# Antibody Fv variants against an EndoU domain-containing protein

The target is an EndoU domain-containing protein from Pseudomonadota.

Target sequence: MGHEGKARIGKITNAPNQHGVYTAKVEVFDKSSGTWVAKGRDSSFFPDSWNRQKVMSEIRGAYNNGTVSSDGKWSGISPSGVKIEGWLDKTGNINTAYPIHE

Starting Fv, numbered sequentially along each chain: VH: EVQLVQSGAEVKKPGSSVKVSCKASGYTFTDANIHWVRQAPGQGLEWIGEIIPKYDTTKYNQKFKDRATLTVDKSTSTAYMELSSLRSEDTAVYYCARPKERSFAIDFDVWGQGTLVTVSS VL: DIQMTQSPSSVSASVGDRVTITCKASQSVSNYLAWYQQKPGKSPKLLIYKANNLQSGVPSRFSDSGSGTDFTLTISSLQPEDFATYFCQQSFYLPVTFGGGTKVEIK

Predicted structure:
């Protein structure tokens, strides 16, 4: 079970921009082949210099200054200038958040 | 036809509160957000806040956060804006407005007729 | 808060004139800019949304140019029904903010 369920950042598909946001393929370990395989579309990543506390405060800031469509998708600009989008859950709380590479 | 119909004009004393209603028709109430905007006589427009009826979630202009309360009654498709601790500079026409659906931009394509609130000393 | 500086504050014009109104944001608002027309005693009416999109039912003599910080509303040939006050509005950042308005009046 050592690698089962593990994920890693694979190929960088857009280099870090002026804010440090980048995109990459996410790879998941495939136990049957013994190799790492790319999963789905590119993922966007917050700057590597941001710790968890910084990421969460930036997400909250973007949401607080941002807008929400009636179907629960939201978009805003964080205090550091990063565009962040996501979805609310059914209770109106932030469910997902991801940076937009611009 | 999409409509927002507001309650009638009010005259208030300083220090009191006012609650303006905005009844929506012609669409599913939870399919769009409701915003409140005011306009003092001879002045520009000022955004007060928004309510998202589907999630009962609000956002306020910080200027009004301590005094404004936005609520909805889904059973009557009605939004409310309550403003407390009224002062003379709160004299304005208060509008409810609906933005275009499924957009992050807030482009108000439907407006209520406005409710004049006069605060006189 | 994003300051929206609108100019001129008023313009006197005749039917058939080309009227230009500018709106400047204190920082970039991307294309999240709308223009409204308001006649005395009436609610605002949406003319243009997301900068370059003409609202349904609005005559093609109304147009917008610009993005980011500098925007211009143009009425290519002023008609009698166009005498009104015009407002720009940004919604890229909350709070939503409006320009101070431009009154277009008969000369």
């Amino acid at each position: 079970m050592g690698h089962e369920g593990k994920a890693r950042i694979g190929k960088i598909t857009n280099a870090p921009n002026q804010h440090g946001v980048y995109t990459a393929k996410v790879e998941v370990f495939d136990k049957s082949s013994g190799t790492w395989v790319a999963k789905g579309r590119d993922s966007s990543f917050f700057p590597d210099s941001w710790n968890r506390q910084k990421v969460m405060s930036e997400i909250r800031g973007a949401y607080n200054n941002g807008t929400v469509s009636s179907d629960g998708k939201w978009s805003g600009i964080s205090p550091s200038g990063v565009k962040i989008e996501g979805w609310l859950d059914k209770t109106g709380n932030i469910n997902t958040a991801y940076p937009i590479h611009e | 036809e999409v409509q927002l119909v507001q309650s009638g004009a009010e005259v208030k004393k300083p220090g009191s509160s006012v609650k303006v209603s905005c009844k929506a028709s012609g669409y599913t109430f939870t399919d769009a957000n409701i915003h409140w905007v005011r306009q003092a006589p001879g002045q520009g427009l000022e955004w007060i806040g928004e309510i998202i009826p589907k999630y009962d979630t609000t956002k306020y202009n910080q200027k009004f956060k301590d005094r404004a309360t936005l609520t909805v009654d889904k059973s009557t498709s009605t939004a409310y804006m309550e403003l407390s601790s009224l002062r003379s500079e709160d004299t304005a026409v208060y509008y409810c407005a609906r933005p275009k659906e499924r957009s992050f931009a807030i482009d108000f394509d439907v407006w209520g007729q406005g409710t004049l609130v006069t605060v006189s000393s | 808060d994003i300051q929206m500086t609108q100019s001129p504050s008023s313009v006197s014009a005749s039917v058939g004139d080309r009227v230009t109104i500018t709106c400047k944001a204190s920082q970039s608002v991307s294309n999240y800019l709308a223009w409204y027309q308001q006649k005395p005693g009436k609610s605002p009416k949406l003319l243009i949304y997301k900068a370059n999109n003409l609202q349904s039912g609005v005559p093609s003599r109304f147009s917008d140019s610009g993005s980011g910080t500098d925007f211009t509303l143009t009425i290519s040939s002023l008609q009698p029904e166009d005498f009104a006050t015009y407002f720009c509005q940004q919604s890229f950042y909350l709070p939503v903010t409006f320009g101070g308005g431009t009154k277009v009046e008969i000369k």

All structures and binding outcomes here are computed predictions, not measurements.

## Trial 1

Against the starting design, VH Thr57→Val is predicted to make a far better binder. In CDR-H2, threonine only grazes target Tyr63 and Gly92, whereas valine packs against Gly92. Exchanging a hydroxyl for a methyl keeps the shape and probably suits this spot by making the side chain nonpolar. The variant becomes the baseline, the best design so far, on which further substitutions are made.

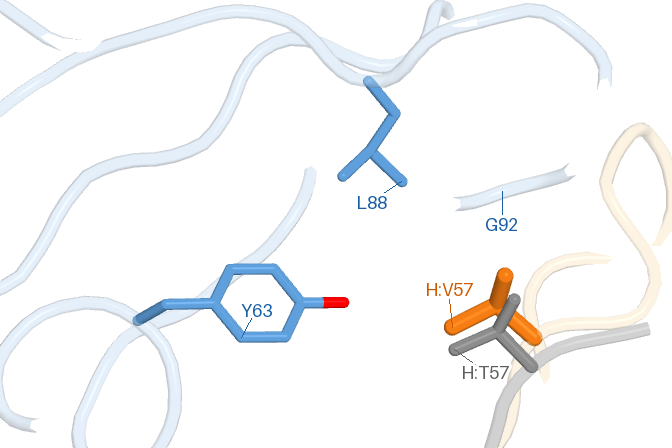
VH Thr57→Val, with the old side chain gray, the new one orange, and target Tyr63, Leu88 and Gly92 blue. Only one of the repeated predictions is pictured each time, with dashes for its possible hydrogen bonds; the description keeps to bonds found in a majority of the models.

## Trial 2

The predicted effect of VH Tyr55→Ser + VH Val57→Asn + VH Ile106→Tyr on binding is strongly negative. In the baseline, VH Tyr55 lies against the target loops around Asp71 and Lys90, VH Val57 meets target Gly92, and VH Ile106 meets target Thr67. The variant has no reliable bound structure, and no single substitution can be blamed.

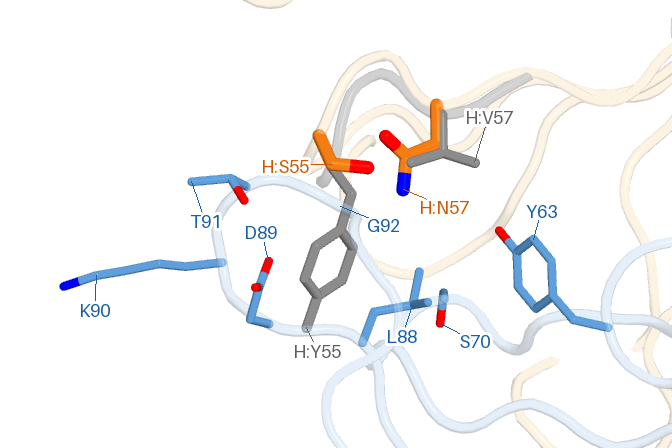
VH Tyr55→Ser + VH Val57→Asn, overlaid on the baseline pose near target Tyr63, Lys90 and Gly92.

## Trial 3

The VH Tyr55→Asn variant is expected to lose much of its affinity. Tyrosine hydrogen-bonds to the backbone of target Asp71 and rests against Asp71, Gly72, Asp89, Lys90 and Gly92. Asparagine may fit poorly between these loops, but without a dependable pose it is unclear whether the lost contacts or the new amide matter more.

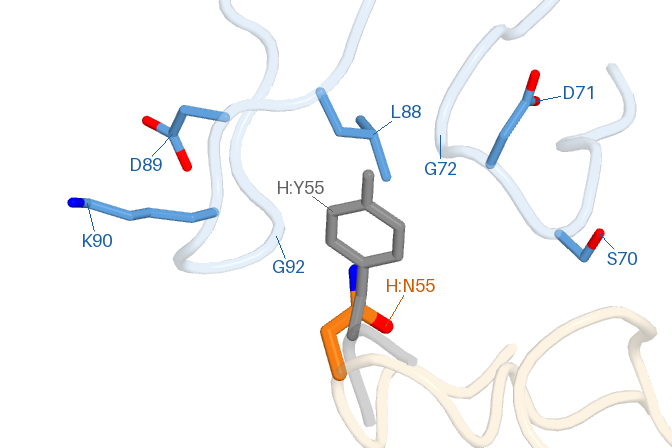
VH Tyr55→Asn, overlaid on the baseline pose near target Asp71, Gly72 and Lys90.

## Trial 4

Next to the baseline, the VH Asp31→Gln + VH Lys54→Ser + VH Val57→Thr variant is predicted to bind worse. VH residue 31 keeps its backbone hydrogen bond to target Ser70, which VH residue 54 only brushes either way. VH Thr57 loosens the packing on target Gly92 and, as the reverse of trial 1, is the likeliest cause.

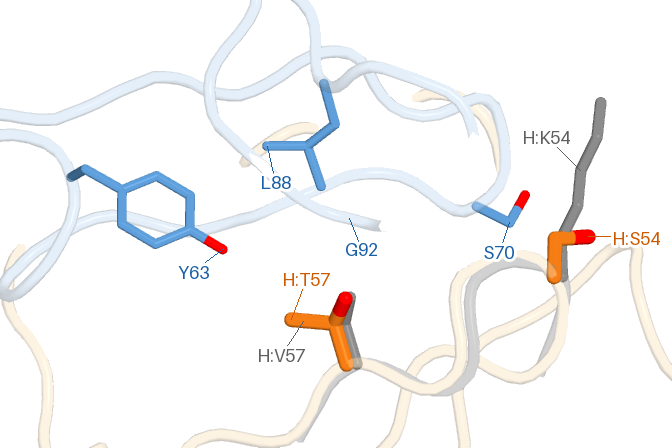
VH Val57→Thr + VH Lys54→Ser beside target Tyr63, Ser70, Leu88 and Gly92.

## Trial 5

VH Lys59→Phe is predicted to leave the Fv a far poorer binder than the baseline. This CDR-H2 lysine lies against target Tyr63 and hydrogen-bonds to the backbones of Tyr63 and Gly66. A phenyl ring cannot donate those bonds, which may explain why the variant finds no convincing placement.

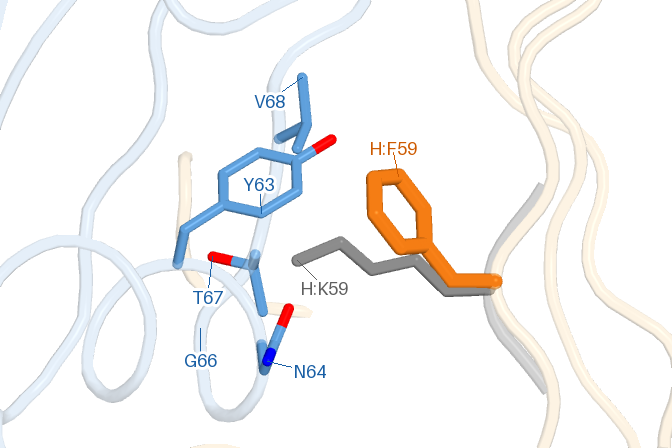
VH Lys59→Phe, overlaid on the baseline pose near target Tyr63 and Gly66.

## Trial 6

The computed effect of VL Leu94→Tyr on binding is strongly negative. This CDR-L3 leucine makes a backbone-to-backbone hydrogen bond with target Asn65 and nestles against Asn65, Gly66 and Thr67. The larger tyrosine may prevent so close an approach, though its pose is too uncertain to confirm this.

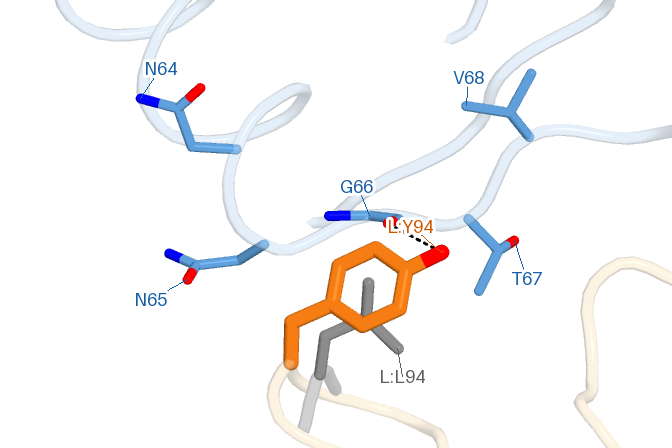
VL Leu94→Tyr beside target Asn65, Gly66 and Thr67.

## Trial 7

The VH Asn33→Glu + VL Tyr32→Trp + VL Leu94→Met variant loses much of its predicted affinity. In the baseline, VH Asn33 hydrogen-bonds to the backbone of target Val68, VL Tyr32 grazes target Lys83, and VL Leu94 fits against the target's Asn65 region. Glutamate lacks asparagine's side-chain donor, a possible cause, but the substitutions are not separated and no reliable complex emerges.

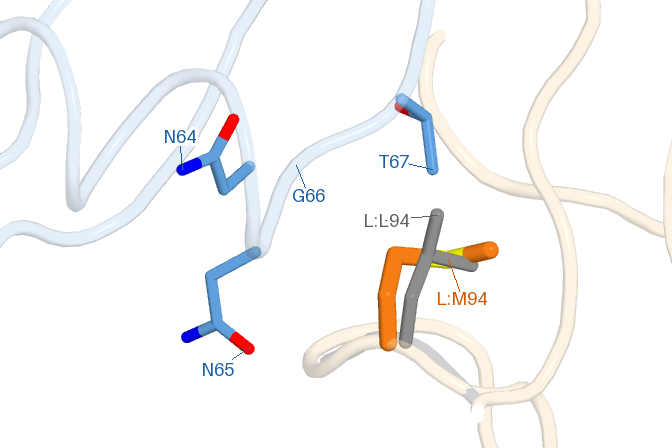
VL Leu94→Met, overlaid on the baseline pose near target Asn65, Gly66 and Thr67.

## Trial 8

Next to the baseline, the VH Val57→Arg + VH Phe104→Ser + VL Leu94→Tyr variant is expected to bind far worse. Serine removes the CDR-H3 ring that covers target Lys73, Trp74 and Ser75, while arginine puts a long, charged side chain where valine meets target Gly92. The pose is uncertain, and VL Leu94→Tyr, damaging alone, could account for the whole loss.

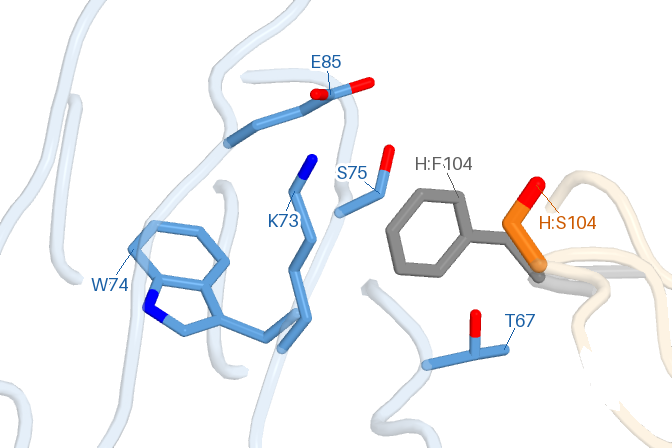
VH Phe104→Ser, overlaid on the baseline pose near target Lys73, Trp74 and Ser75.

## Trial 9

VL Phe92→Trp is predicted to leave binding about unchanged. Both rings rest on target Ile77, and tryptophan also reaches Lys83. The added contact brings no evident benefit, so the baseline keeps phenylalanine.

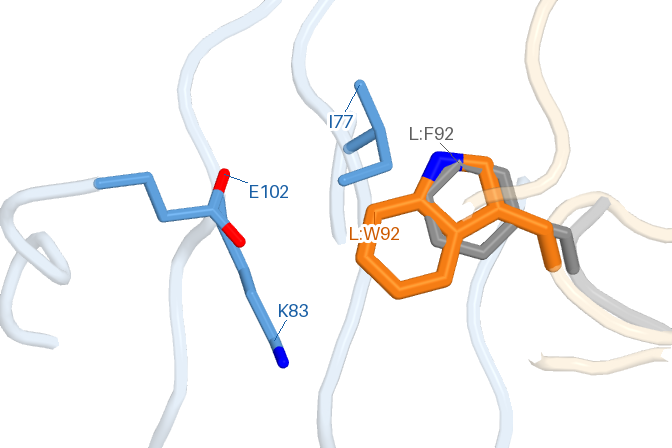
VL Phe92→Trp beside target Ile77, Lys83 and Glu102.

## Trial 10

The modelled effect of VH Asp31→Pro + VL Leu94→Tyr on binding is strongly negative. Both original residues hydrogen-bond through their backbones, to target Ser70 and Asn65 respectively, and the variant cannot be placed with confidence. Proline could distort CDR-H1, but the known penalty of VL Tyr94 masks any such effect.

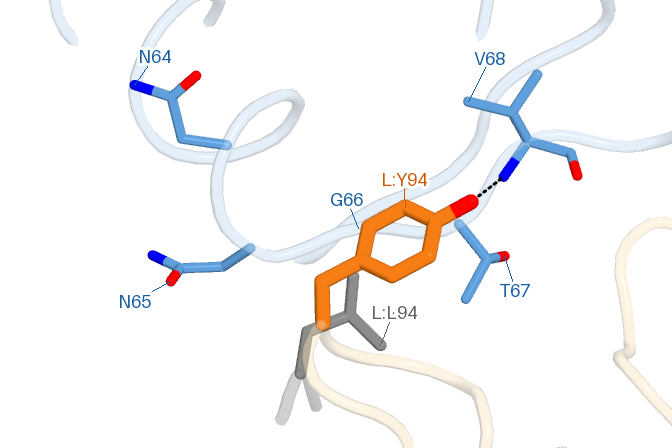
VL Leu94→Tyr beside target Asn64 through Val68.

## Trial 11

The VL Tyr32→Gly variant is predicted to lose affinity sharply. This CDR-L1 tyrosine only skims target Lys83, so its target contacts do not explain the result, and the variant has no trustworthy pose. The ring may support neighbouring binder loops, or glycine may make its own loop too flexible.

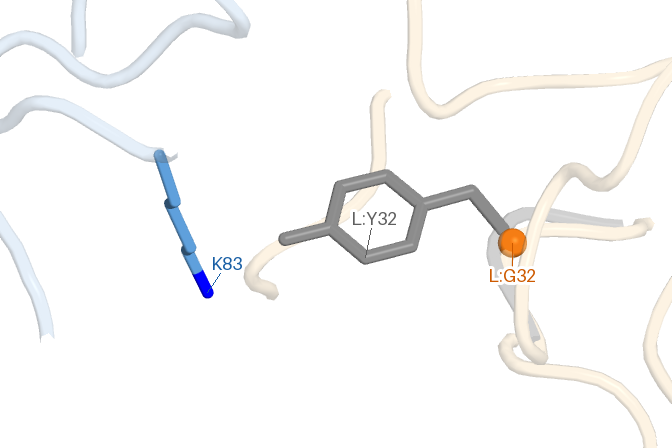
VL Tyr32→Gly, overlaid on the baseline pose near target Lys83.

## Trial 12

Next to the baseline, the VH Tyr55→His + VH Lys59→Ser variant is computed to bind far worse. Serine is probably too short to reach the backbones of target Tyr63 and Gly66 as lysine does, and histidine changes the ring facing target Asp71. No dependable complex is obtained, and either substitution could be responsible.

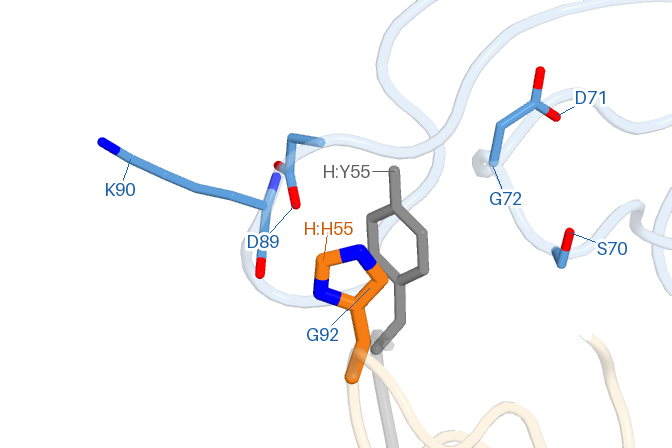
VH Tyr55→His, overlaid on the baseline pose near target Asp71, Gly72 and Lys90.

## Trial 13

Against the baseline, VL Ser91→Tyr is predicted to give a poorer binder. Serine lightly touches target Thr67, while tyrosine makes no consistent target contact. Meanwhile VH Phe104 loses its backbone hydrogen bond to target Thr67 and gains contact with Ser69, suggesting that the added bulk displaces CDR-H3.

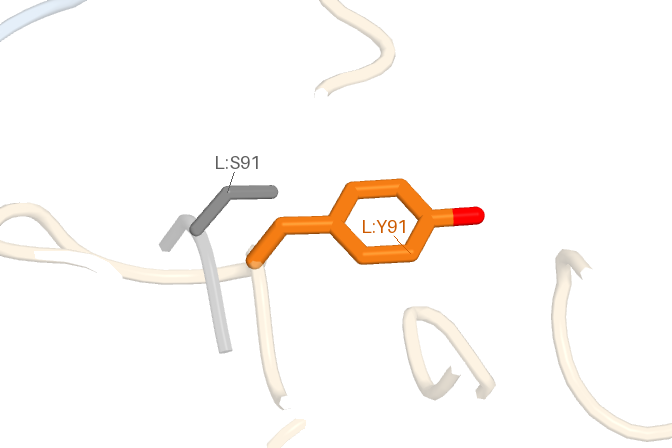
VL Ser91→Tyr, with no target residue near enough to be drawn.

## Trial 14

The predicted effect of VH Tyr55→Ser + VL Phe92→Arg on binding is roughly neutral. VH Ser55 has no steady contact with the target, while VL Arg92 still lies on target Ile77. New packing of VH Ile52 on target Ser70 and VH Val57 on target Leu88 may offset the missing tyrosine. That ring appears dispensable in this combination, but the baseline stays.

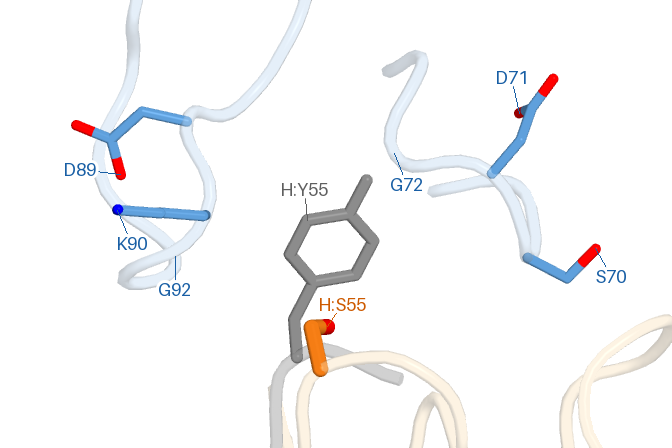
VH Tyr55→Ser beside target Asp71, Gly72 and Lys90.

## Trial 15

The VH Ile52→Met + VH Phe104→Tyr + VL Tyr32→Trp variant suffers a large loss of predicted affinity. The original residues respectively pack against target Val68, cover Lys73 to Ser75, and graze Lys83. Each replacement is longer or bulkier, so crowding is plausible, but the variant has no reliable pose to show where.

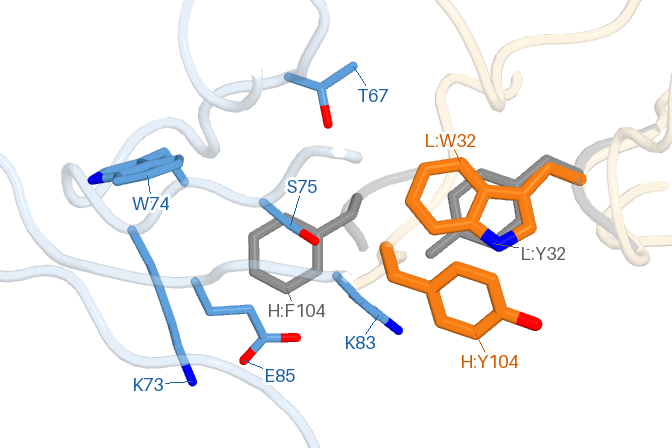
VH Phe104→Tyr + VL Tyr32→Trp, overlaid on the baseline pose near target Lys73, Trp74, Ser75 and Lys83.

## Trial 16

Next to the baseline, the VH Tyr55→Arg + VL Phe92→Leu variant is predicted to bind better. Arginine keeps the hydrogen bond to the backbone of target Asp71, adds another to that of Leu88, and lies along Gly72, Leu88 and Lys90. Its reach and donor groups seem suited to bridging these loops. VL Leu92 stays on target Ile77, and VH Phe104 gains contact with target Ser69. Neither substitution is isolated, and both enter the baseline.

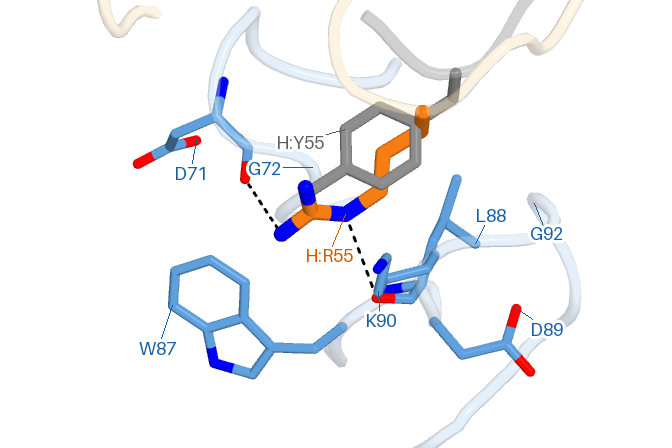
VH Tyr55→Arg beside target Asp71, Gly72, Leu88 and Lys90.

## Trial 17

Against the new baseline, VH Arg102→Lys + VH Phe104→Leu + VL Tyr93→Arg is expected to make a better binder. VH Lys102 forms a backbone hydrogen bond to target Ser70, which arginine only brushes. VH Leu104 retains the bond to target Thr67 and the packing on Lys73 to Ser75, but gives up Ser69 and Glu85.

VL Arg93 rests on target Ile77 as tyrosine does, and VL Leu94 no longer packs against target Thr67. The new hydrogen bond may help, but the gain belongs to the set, and all three substitutions carry forward.

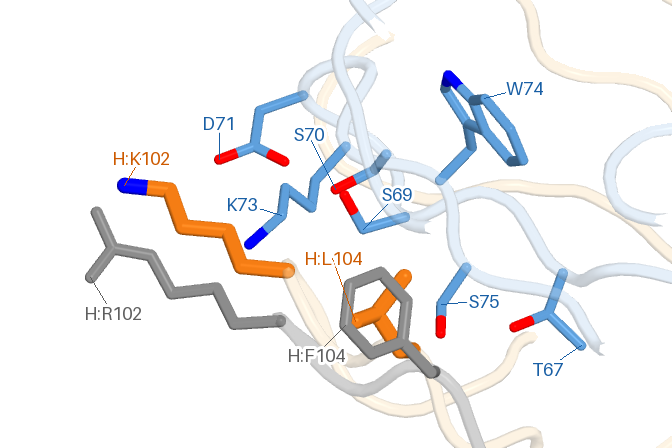
VH Phe104→Leu + VH Arg102→Lys beside target Thr67, Ser70 and Lys73 to Ser75.

## Trial 18

The computed effect of VH Asp31→Gly + VH Arg55→Tyr on binding is about neutral. Glycine preserves the backbone hydrogen bond to target Ser70, which needs no side chain. In this baseline, arginine bonds to the backbones of target Asp71 and Asp89. Tyrosine keeps only the Asp71 bond but packs more broadly, perhaps an even trade. Neither substitution is kept.

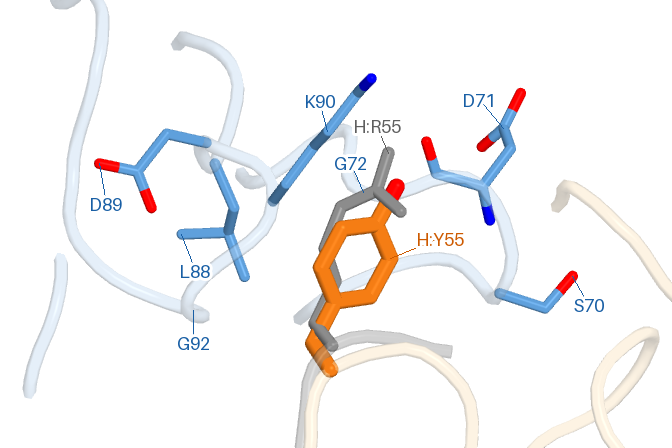
VH Arg55→Tyr beside target Asp71, Leu88, Asp89 and Lys90.

## Final design

The best design comes from trial 17 and is predicted to bind far better than the start. It carries VH Tyr55→Arg + VH Thr57→Val + VH Arg102→Lys + VH Phe104→Leu + VL Phe92→Leu + VL Tyr93→Arg.

Final sequence: VH: EVQLVQSGAEVKKPGSSVKVSCKASGYTFTDANIHWVRQAPGQGLEWIGEIIPKRDVTKYNQKFKDRATLTVDKSTSTAYMELSSLRSEDTAVYYCARPKEKSLAIDFDVWGQGTLVTVSS VL: DIQMTQSPSSVSASVGDRVTITCKASQSVSNYLAWYQQKPGKSPKLLIYKANNLQSGVPSRFSDSGSGTDFTLTISSLQPEDFATYFCQQSLRLPVTFGGGTKVEIK

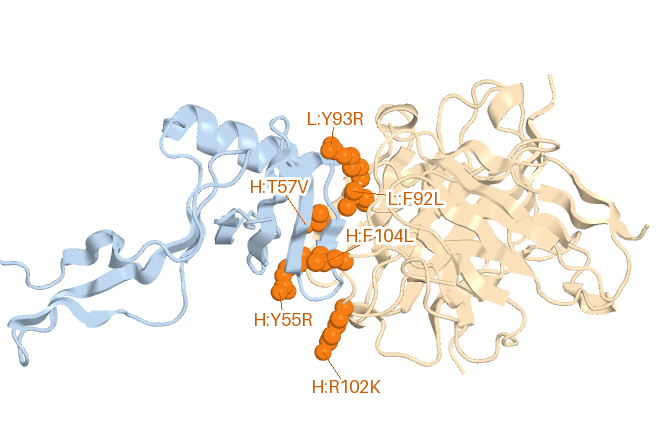
The final complex, with the target pale blue, the binder pale orange and side chains that differ from the start as orange spheres.

## What this target wants from a binder

The predictions favor hydrogen bonds to the target's backbone, supported by compact packing. In CDR-H2, that means a small nonpolar VH Val57 against target Gly92 and a long donor, VH Lys59, reaching target Tyr63 and Gly66. At VH position 55, arginine or tyrosine spans the target's Asp71 and Lys90 loops. Asparagine fares badly there, although serine is tolerated in one combination. VH Asn33 and Ile52 hold target Val68, but neither is varied alone.

In CDR-H3, the favored design has VH Lys102 bonding through its backbone to target Ser70, a hydrophobic VH Leu104 over target Lys73 to Ser75, and VH Ile106 on target Thr67. VL Leu94 sits against target Asn65 and Gly66, while VL positions 92 and 93, near target Ile77, accept varied side chains.

The predictions argue against tyrosine at VL 91 or 94, phenylalanine at VH 59, and glycine at VL 32, even though the original tyrosine there hardly touches the target.